Engineer: The target is Modifier of suppressor tRNAs, possibly just one domain of it, and the binder is an antibody Fv.

Target: MYDVKRVIEICEEAYEKVEVVDMGNYTKIKTFYTKVCFFDEPCEMVCEYIVGVMESGIVVTRFKDKRMMVFKTIEEFSYWVGA

Starting design: VH: EVKLEESGGGLVQPGGSMKLSCAASGFLLIFLAMDWVRQSPEKGLEWVAEIDPKELGGAIHYAESVKGRFTVSRDDSKSSVYLQMNSLRAEDTGIYYCSGSNLDYWGQGTLVTVSA VL: QVVLTQSPGIMSASPGEKVTITCSASSSVYEVYWFQQKPGTSPKLWIYSTSKLASGVPARFRGSGSGTSYSLTISRMEAEDAATYYCQQDKGNKITFGGGTKLEIK

Predicted structure:
């Protein structure tokens, strides 16, 4: 079992900026990164997550796919968030 | 494990109203994007409505065939999602499923029959 | 809205046969999902994101495709694979399903 602090650290390692709101029994996370968009212009991408760390694992729902994911290890989460 | 259970179906006359419920257990509903999907022999599977987690924007979308007549809602504290159906028509007849996590989890369905 | 047309509507296959079910979209979509349904049961997510098998799905199943043309393939038909299969897409927050393909065992 991992606490949410390690999840946040992984997001901070993967993304340029991370905003976090502690909701008590779950956490809201926004991640920000810059990519090259149409016409080679930079644009800022924002992703929103809700995260809970539970007996079943790290439970995450990401805005863009809306699929609830359950990761049993921090390595699985790290691989997934980087993909 | 996530378990979904629909209720509230039955027989209703055309023009009538009915409210379906979907109870979620095994996980907090706050993590689940929820959908209503119906099935009939004539139309097969037909998506009806979607409601997102409140903390991810709480967006609501409807199929054109039900827009203005159906209302989806959620009550996360009761672990429940609802479908209020008004101005019902014969073509609304079918089995209604609630589904979660982008159609990954499905309930057993509840039968709605709209007949005079 | 995107119309998904499945072909064939009904088919039979003997054990061990290769089965291919197609799903054609009226306009380009990003990806397709497949559901398996047996009589008296709810649909089950079978293949997601075009080619990824849902948990518990046998490795003999494969999904592929892009744009307007997608397929589900069973490398060697087994009796338990007899079911109705639906494709689904969700471009633009408008979810649509194909009409289904009923797969029977000979």
């Amino acid at each position: 079992m991992y606490d949410v602090k390690r999840v946040i650290e992984i997001c901070e390692e993967a993304y340029e900026k991370v905003e976090v709101v502690d909701m008590g029994n779950y956490t809201k996370i926004k991640t920000f990164y810059t990519k090259v968009c149409f016409f080679d212009e930079p644009c800022e991408m924002v992703c929103e997550y809700i995260v809970g760390v539970m007996e079943s694992g790290i439970v995450v729902t990401r805005f863009k796919d809306k699929r609830m994911m359950v990761f049993k290890t921090i390595e699985e989460f790290s691989y997934w968030v980087g993909a | 494990e996530v378990k979904l259970e629909e209720s509230g179906g039955g027989l209703v006359q055309p023009g009538g109203s009915m409210k379906l419920s979907c109870a979620a257990s095994g996980f907090l509903l706050i993590f689940l994007a929820m959908d209503w999907v119906r099935q009939s022999p004539e139309k097969g599977l037909e998506w009806v409505a979607e409601i997102d987690p409140k903390e991810l924007g709480g967006a609501i979308h409807y199929a054109e065939s039900v827009k203005g007549r159906f209302t989806v809602s959620r009550d996360d504290s009761k672990s429940s999602v609802y479908l209020q159906m008004n101005s019902l028509r014969a073509e609304d007849t079918g089995i209604y499923y609630c589904s979660g996590s982008n159609l990954d989890y499905w309930g057993q369905g509840t039968l709605v029959t709209v007949s005079a | 809205q995107v119309v998904l047309t499945q072909s064939p509507g009904i088919m039979s296959a003997s054990p061990g046969e290769k089965v291919t079910i197609t799903c054609s979209a009226s306009s380009s979509v990003y990806e397709v999902y497949w559901f398996q349904q047996k009589p008296g049961t709810s649909p089950k997510l079978w293949i997601y994101s075009t080619s990824k098998l849902a948990s518990g799905v046998p490795a003999r199943f494969r999904g592929s495709g892009s744009g307007t043309s997608y397929s589900l393939t069973i490398s060697r038909m087994e009796a338990e694979d007899a079911a109705t299969y639906y494709c689904q897409q969700d471009k633009g927050n408008k979810i649509t399903f194909g009409g289904g393909t009923k797969l029977e065992i000979k």

How does the antibody sit?

Analyst: All structures and outcomes here are computed predictions, unchecked by experiment. Numbering is sequential along the heavy chain (HC) and light chain (LC). The HC loops cover a site made mostly of strands. In CDR-H1, HC Phe31 lies against a largely hydrophobic patch that includes target Ile50, Met54, Val59 and Met68. Salt bridges link HC Glu50 and Asp52 to target Lys66, HC Glu55 to target Lys28, and HC Asp104 to target Arg67.

Engineer: What does tryptophan in place of HC Ser101 do?

Analyst: That CDR-H3 serine hydrogen bonds to the backbone of target Met68. The variant ranks far lower than the parent sequence, here the starting design, and has no reliable binding pose. An indole ring probably cannot fit so close to the target's main chain.

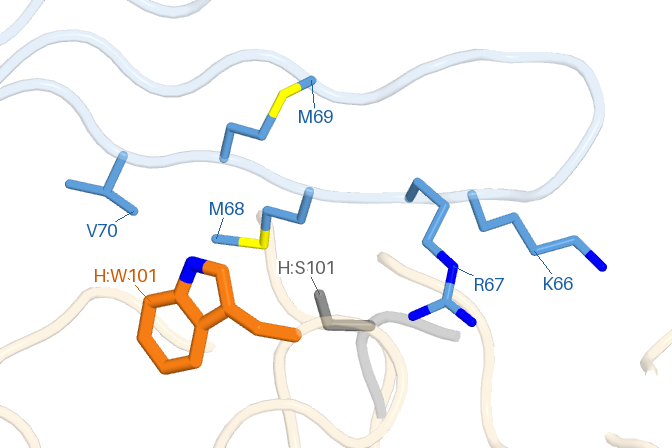
Tryptophan in place of HC Ser101 near target Lys66, Arg67 and Met68, with the old side chain gray, the new one orange and the target's residues blue. Only one of the repeated predictions is pictured each time, with dashes for its possible hydrogen bonds; the discussion ignores those that don't recur across predictions.

Engineer: What about asparagine in place of HC Ala33, together with aspartate in place of HC Ser101?

Analyst: The alanine rests against target Lys66, and the serine bonds to the Met68 backbone. The pair is computed to be strongly unfavorable, leaving the pose uncertain. Both changes add bulk and one adds charge, but their effects cannot be separated.

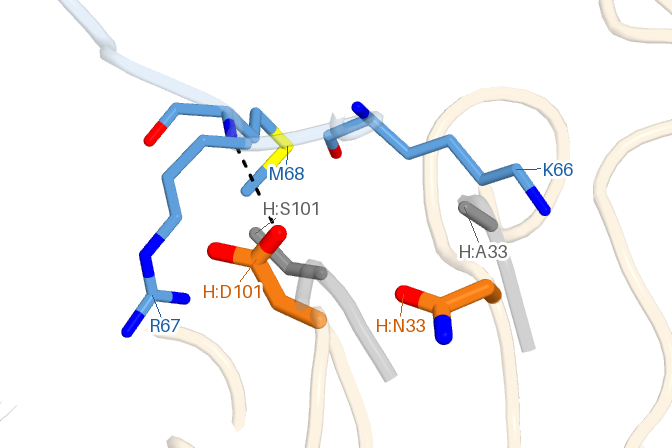
Asparagine in place of HC Ala33 and aspartate in place of HC Ser101, with target Lys66, Arg67 and Met68.

Engineer: And tyrosine in place of HC Ser101?

Analyst: The same bond to target Met68 is at stake. This ranks far lower, with no dependable pose. Tyrosine keeps a hydroxyl but holds it at the end of a ring, so size and reach may be the problem.

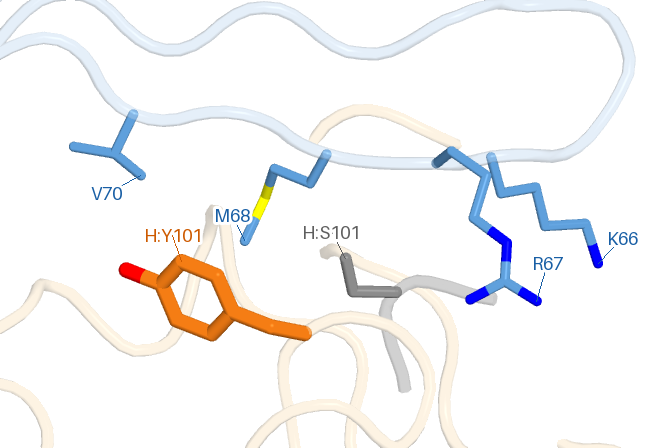
Tyrosine in place of HC Ser101, beside target Arg67, Met68 and Val70.

Engineer: Next door, how does tryptophan in place of HC Asn102 fare?

Analyst: The asparagine only grazes target Asp65, Lys66 and Arg67. The change is computed to be unfavorable, and the antibody has no well-defined placement. That charged stretch plausibly suits a small polar neighbor better than a large aromatic one.

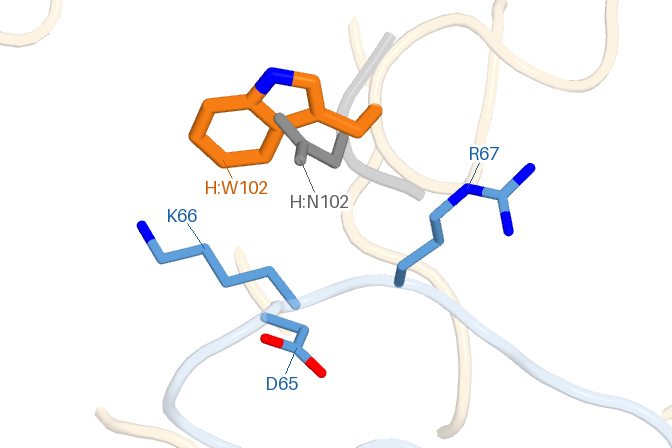
Tryptophan in place of HC Asn102, with target Asp65, Lys66 and Arg67.

Engineer: What happens with glycine in place of HC Tyr105?

Analyst: The tyrosine brushes target Met68. Without it the design ranks far lower and lacks a trustworthy pose. So light a contact hardly explains that; perhaps the ring supports CDR-H3, which glycine would make more flexible.

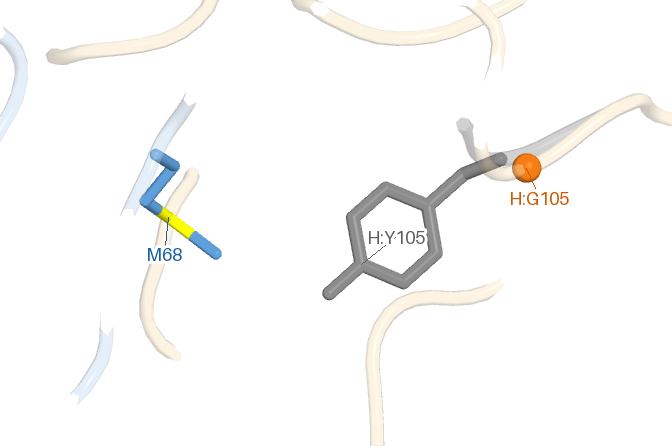
Glycine in place of HC Tyr105 near target Met68, with the variant laid onto the parent's pose.

Engineer: How about valine in place of HC Ile30, with aspartate in place of HC Glu55?

Analyst: Both original residues lean on target Tyr26. The glutamate also hydrogen bonds to it and forms a salt bridge with target Lys28. This variant ranks higher and becomes the parent sequence.

HC Asp55 gives up Tyr26 but pairs with both target Lys28 and Lys30, and lies against Ile50. HC Val30 just skims target Tyr26 and Ile50, while HC Leu28 gains contact with Tyr26. The shorter acid may sit better between the lysines, although neither change can take the credit alone.

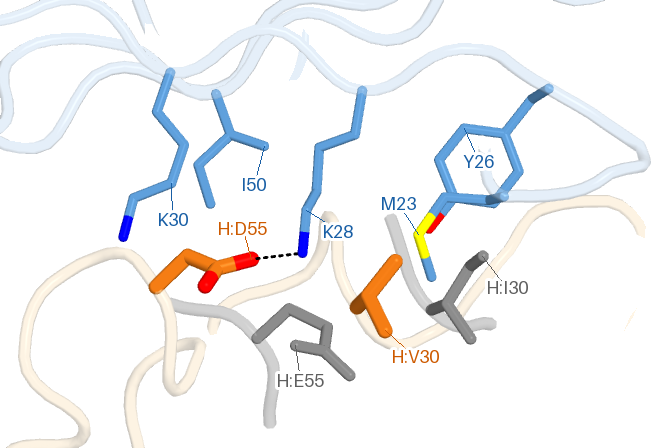
Valine in place of HC Ile30 and aspartate in place of HC Glu55, among target Tyr26, Lys28, Lys30 and Ile50.

Engineer: From there, what does glutamine in place of HC Gly58 do?

Analyst: This CDR-H2 glycine has no lasting contact with the target. The variant ranks lower. Glutamine makes none either, so contacts don't explain the result; the loop may need glycine's backbone freedom.

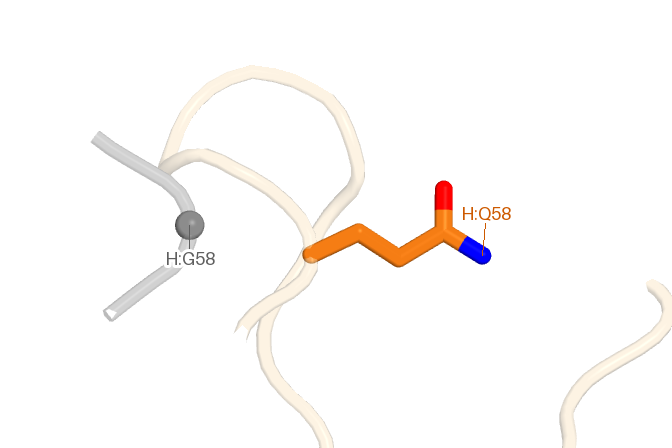
Glutamine in place of HC Gly58, with no target residue close enough to be drawn.

Engineer: And valine in place of HC Leu56?

Analyst: In the parent sequence, the leucine sits against target Ile50 and Phe63. The change is computed to be strongly unfavorable, and no convincing pose emerges. Valine is shorter and branches near the backbone, so it may fall short of that hydrophobic surface.

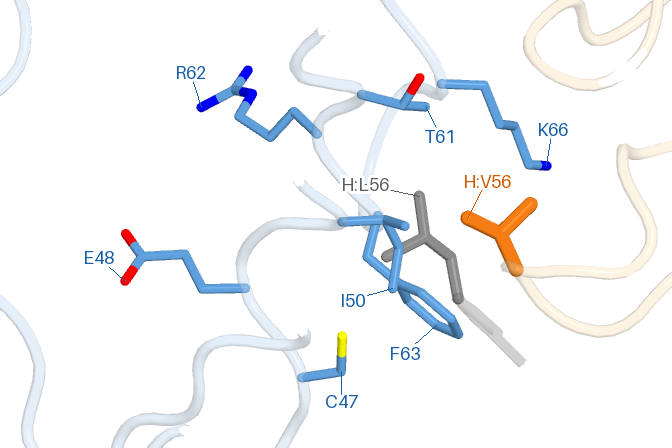
Valine in place of HC Leu56, with target Ile50, Thr61 and Phe63.

Engineer: What about tyrosine in place of HC Phe31?

Analyst: The phenylalanine nestles among target Tyr26, Ile50, Val51, Gly52, Met54, Val59 and Met68, with a backbone hydrogen bond to Thr61. With tyrosine the design ranks far lower and its placement is unreliable. The added hydroxyl probably finds neither room nor a bonding partner in this mostly nonpolar patch.

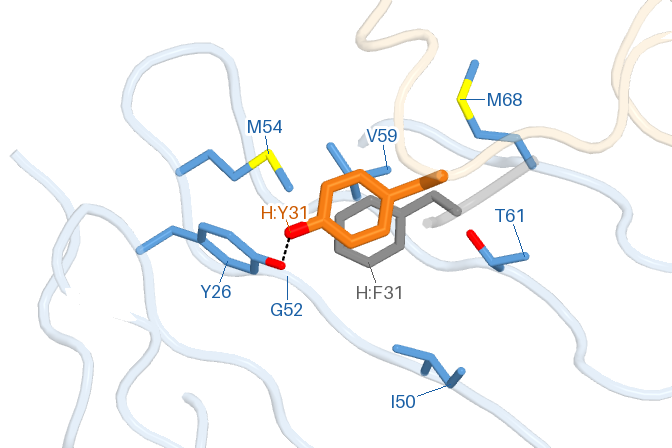
Tyrosine in place of HC Phe31, amid target Ile50, Gly52, Met54, Val59 and Met68.

Engineer: Suppose there is serine in place of both HC Leu28 and HC Val30?

Analyst: The leucine touches target Tyr26 and Met54, while the valine is at the fringe of Tyr26 and Ile50. Together the changes are computed to be strongly unfavorable, with no settled pose. Losing nonpolar surface around HC Phe31 is a likely cause, though either serine could be responsible.

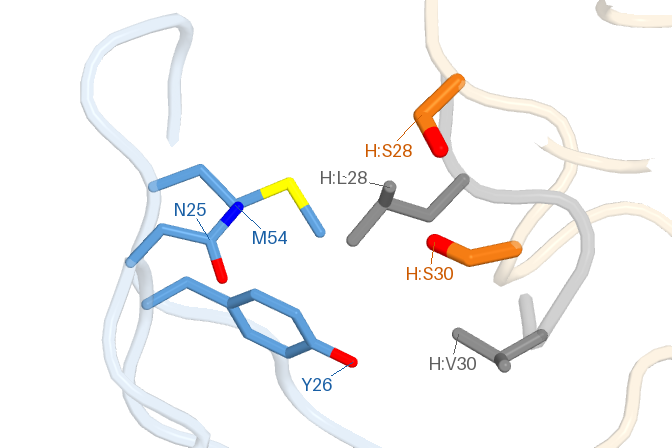
Serine in place of HC Leu28 and HC Val30, near target Asn25, Tyr26 and Met54.

Engineer: What does asparagine in place of HC Phe27 do?

Analyst: That ring lies on target Val59, Met68 and Val70. The change is computed to be favorable and is carried forward. Asparagine only brushes target Met54, while HC Leu28 shifts from target Tyr26 to Val59. The contacts don't clearly explain the gain, but removing the ring may let CDR-H1 settle differently.

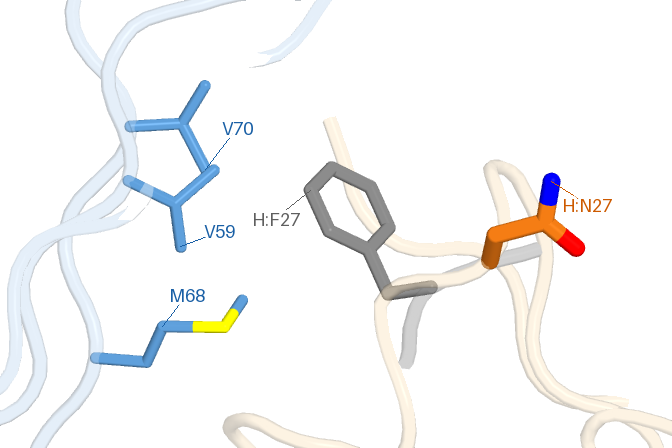
Asparagine in place of HC Phe27, with target Val59, Met68 and Val70.

Engineer: And phenylalanine in place of HC Leu56?

Analyst: The leucine now contacts target Phe63 and Lys66. The variant ranks higher, making it the new parent sequence. The ring spreads across target Cys47, Glu48, Ile50, Thr61, Arg62 and Phe63. Meanwhile HC Asp55 regains its packing and salt bridge with target Lys30, and packs against Lys28 no longer. A broad, flat side chain seems to cover this surface more fully than leucine can.

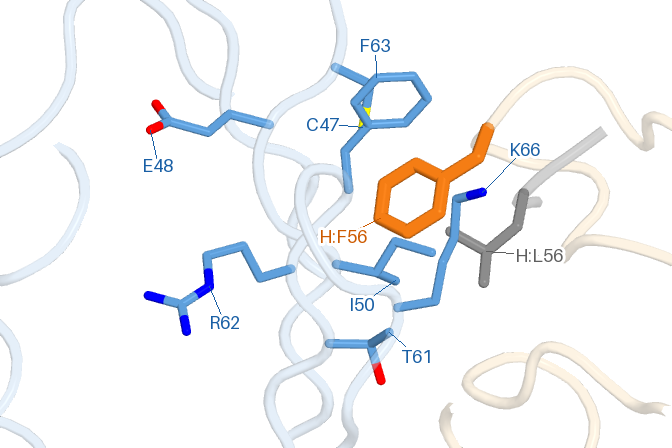
Phenylalanine in place of HC Leu56, with target Cys47, Glu48, Ile50, Thr61, Arg62 and Phe63.

Engineer: How about aspartate in place of HC Val30, plus valine in place of HC Phe31?

Analyst: HC Val30 lightly touches target Tyr26, Lys28 and Ile50, and HC Phe31 still fills the hydrophobic patch. This combination ranks far lower.

HC Asp30 hydrogen bonds to target Tyr26. HC Val31 keeps the backbone bond to target Thr61 but packs only against Ile50 and Met54. Elsewhere, HC Leu28 gains target Met54 and HC Glu50 pairs with target Lys66, while HC Phe56 loses target Glu48 and HC Asn102 loses a bond to the target Asp65 backbone. An underfilled patch is a plausible cause, but the aspartate may contribute too.

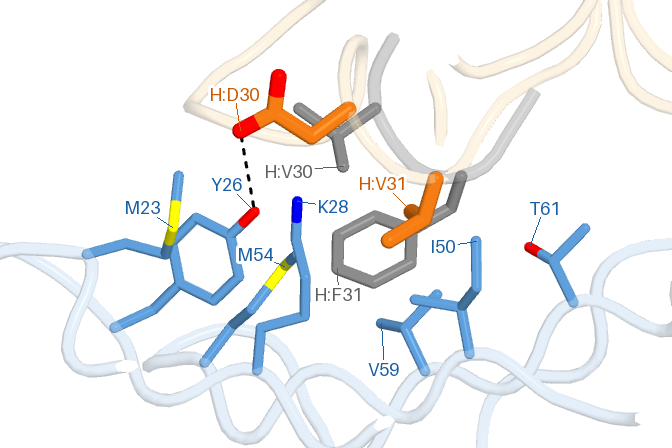
Aspartate in place of HC Val30 and valine in place of HC Phe31, with target Tyr26, Ile50, Met54 and Thr61.

Engineer: What happens with isoleucine in place of HC Phe56?

Analyst: The ring spans the surface from target Cys47 and Ile50 across to Phe63. Replacing it is computed to be unfavorable. Isoleucine retains only target Phe63. HC Asp55 packs against target Lys28 but loses its Lys30 salt bridge, while HC Glu50 gains one with target Lys66. As with valine, hydrophobicity seems insufficient without the ring's reach and area.

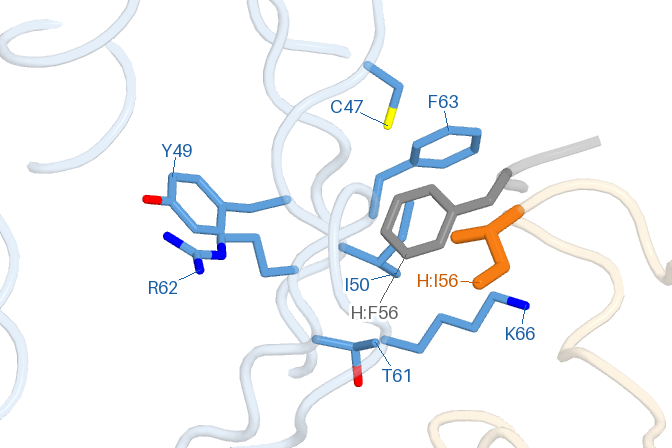
Isoleucine in place of HC Phe56, near target Ile50, Thr61 and Phe63.

Engineer: And glutamate in place of HC Ser101?

Analyst: The serine still hydrogen bonds to the target Met68 backbone. Glutamate ranks far lower, with no credible pose, despite target Lys66 and Arg67 nearby. Every replacement tried here is larger than serine, which suggests that space is tight.

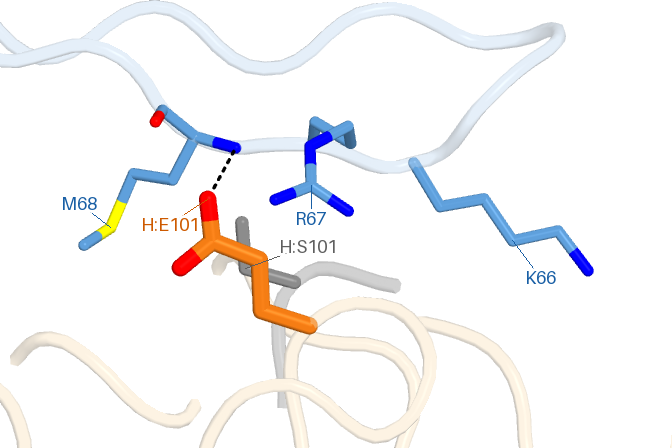
Glutamate in place of HC Ser101, with target Lys66, Arg67 and Met68.

Engineer: Which design comes out best overall?

Analyst: The one carrying HC Asn27, Val30, Asp55 and Phe56. It ranks far higher than the start, and its interface is predicted with confidence.

Final design: VH: EVKLEESGGGLVQPGGSMKLSCAASGNLLVFLAMDWVRQSPEKGLEWVAEIDPKDFGGAIHYAESVKGRFTVSRDDSKSSVYLQMNSLRAEDTGIYYCSGSNLDYWGQGTLVTVSA VL: QVVLTQSPGIMSASPGEKVTITCSASSSVYEVYWFQQKPGTSPKLWIYSTSKLASGVPARFRGSGSGTSYSLTISRMEAEDAATYYCQQDKGNKITFGGGTKLEIK

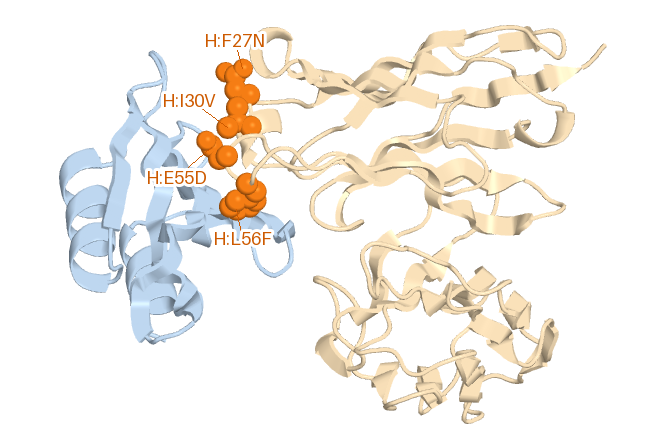
The whole final complex, with the target pale blue, the binder pale orange and the side chains that differ from the start as orange spheres.

Engineer: So what does this target want from a binder?

Analyst: The predictions favor phenylalanine at HC 31, on the patch around target Ile50, Met54, Val59 and Met68, and again at HC 56, against target Ile50, Thr61 and Phe63. In the best design, HC Leu28, Leu32 and Tyr105 also gather around target Met68, while HC 27 does better with asparagine than with a ring.

Acidic side chains meet the target's positive charges: HC Asp55 pairs with Lys28 and Lys30, HC Asp52 with Lys66, and HC Asp104 with Arg67, which LC Tyr48 also touches. Small polar residues suit CDR-H3, where HC Ser101 and Asn102 bond to the backbones of target Met68 and Asp65.

The predictions argue against extra bulk at those two CDR-H3 positions, a ring hydroxyl at HC 31, valine or isoleucine at HC 56, and serines at HC 28 and 30 together. They also favor keeping HC Gly58 and Tyr105, which may matter for loop shape more than for direct contact.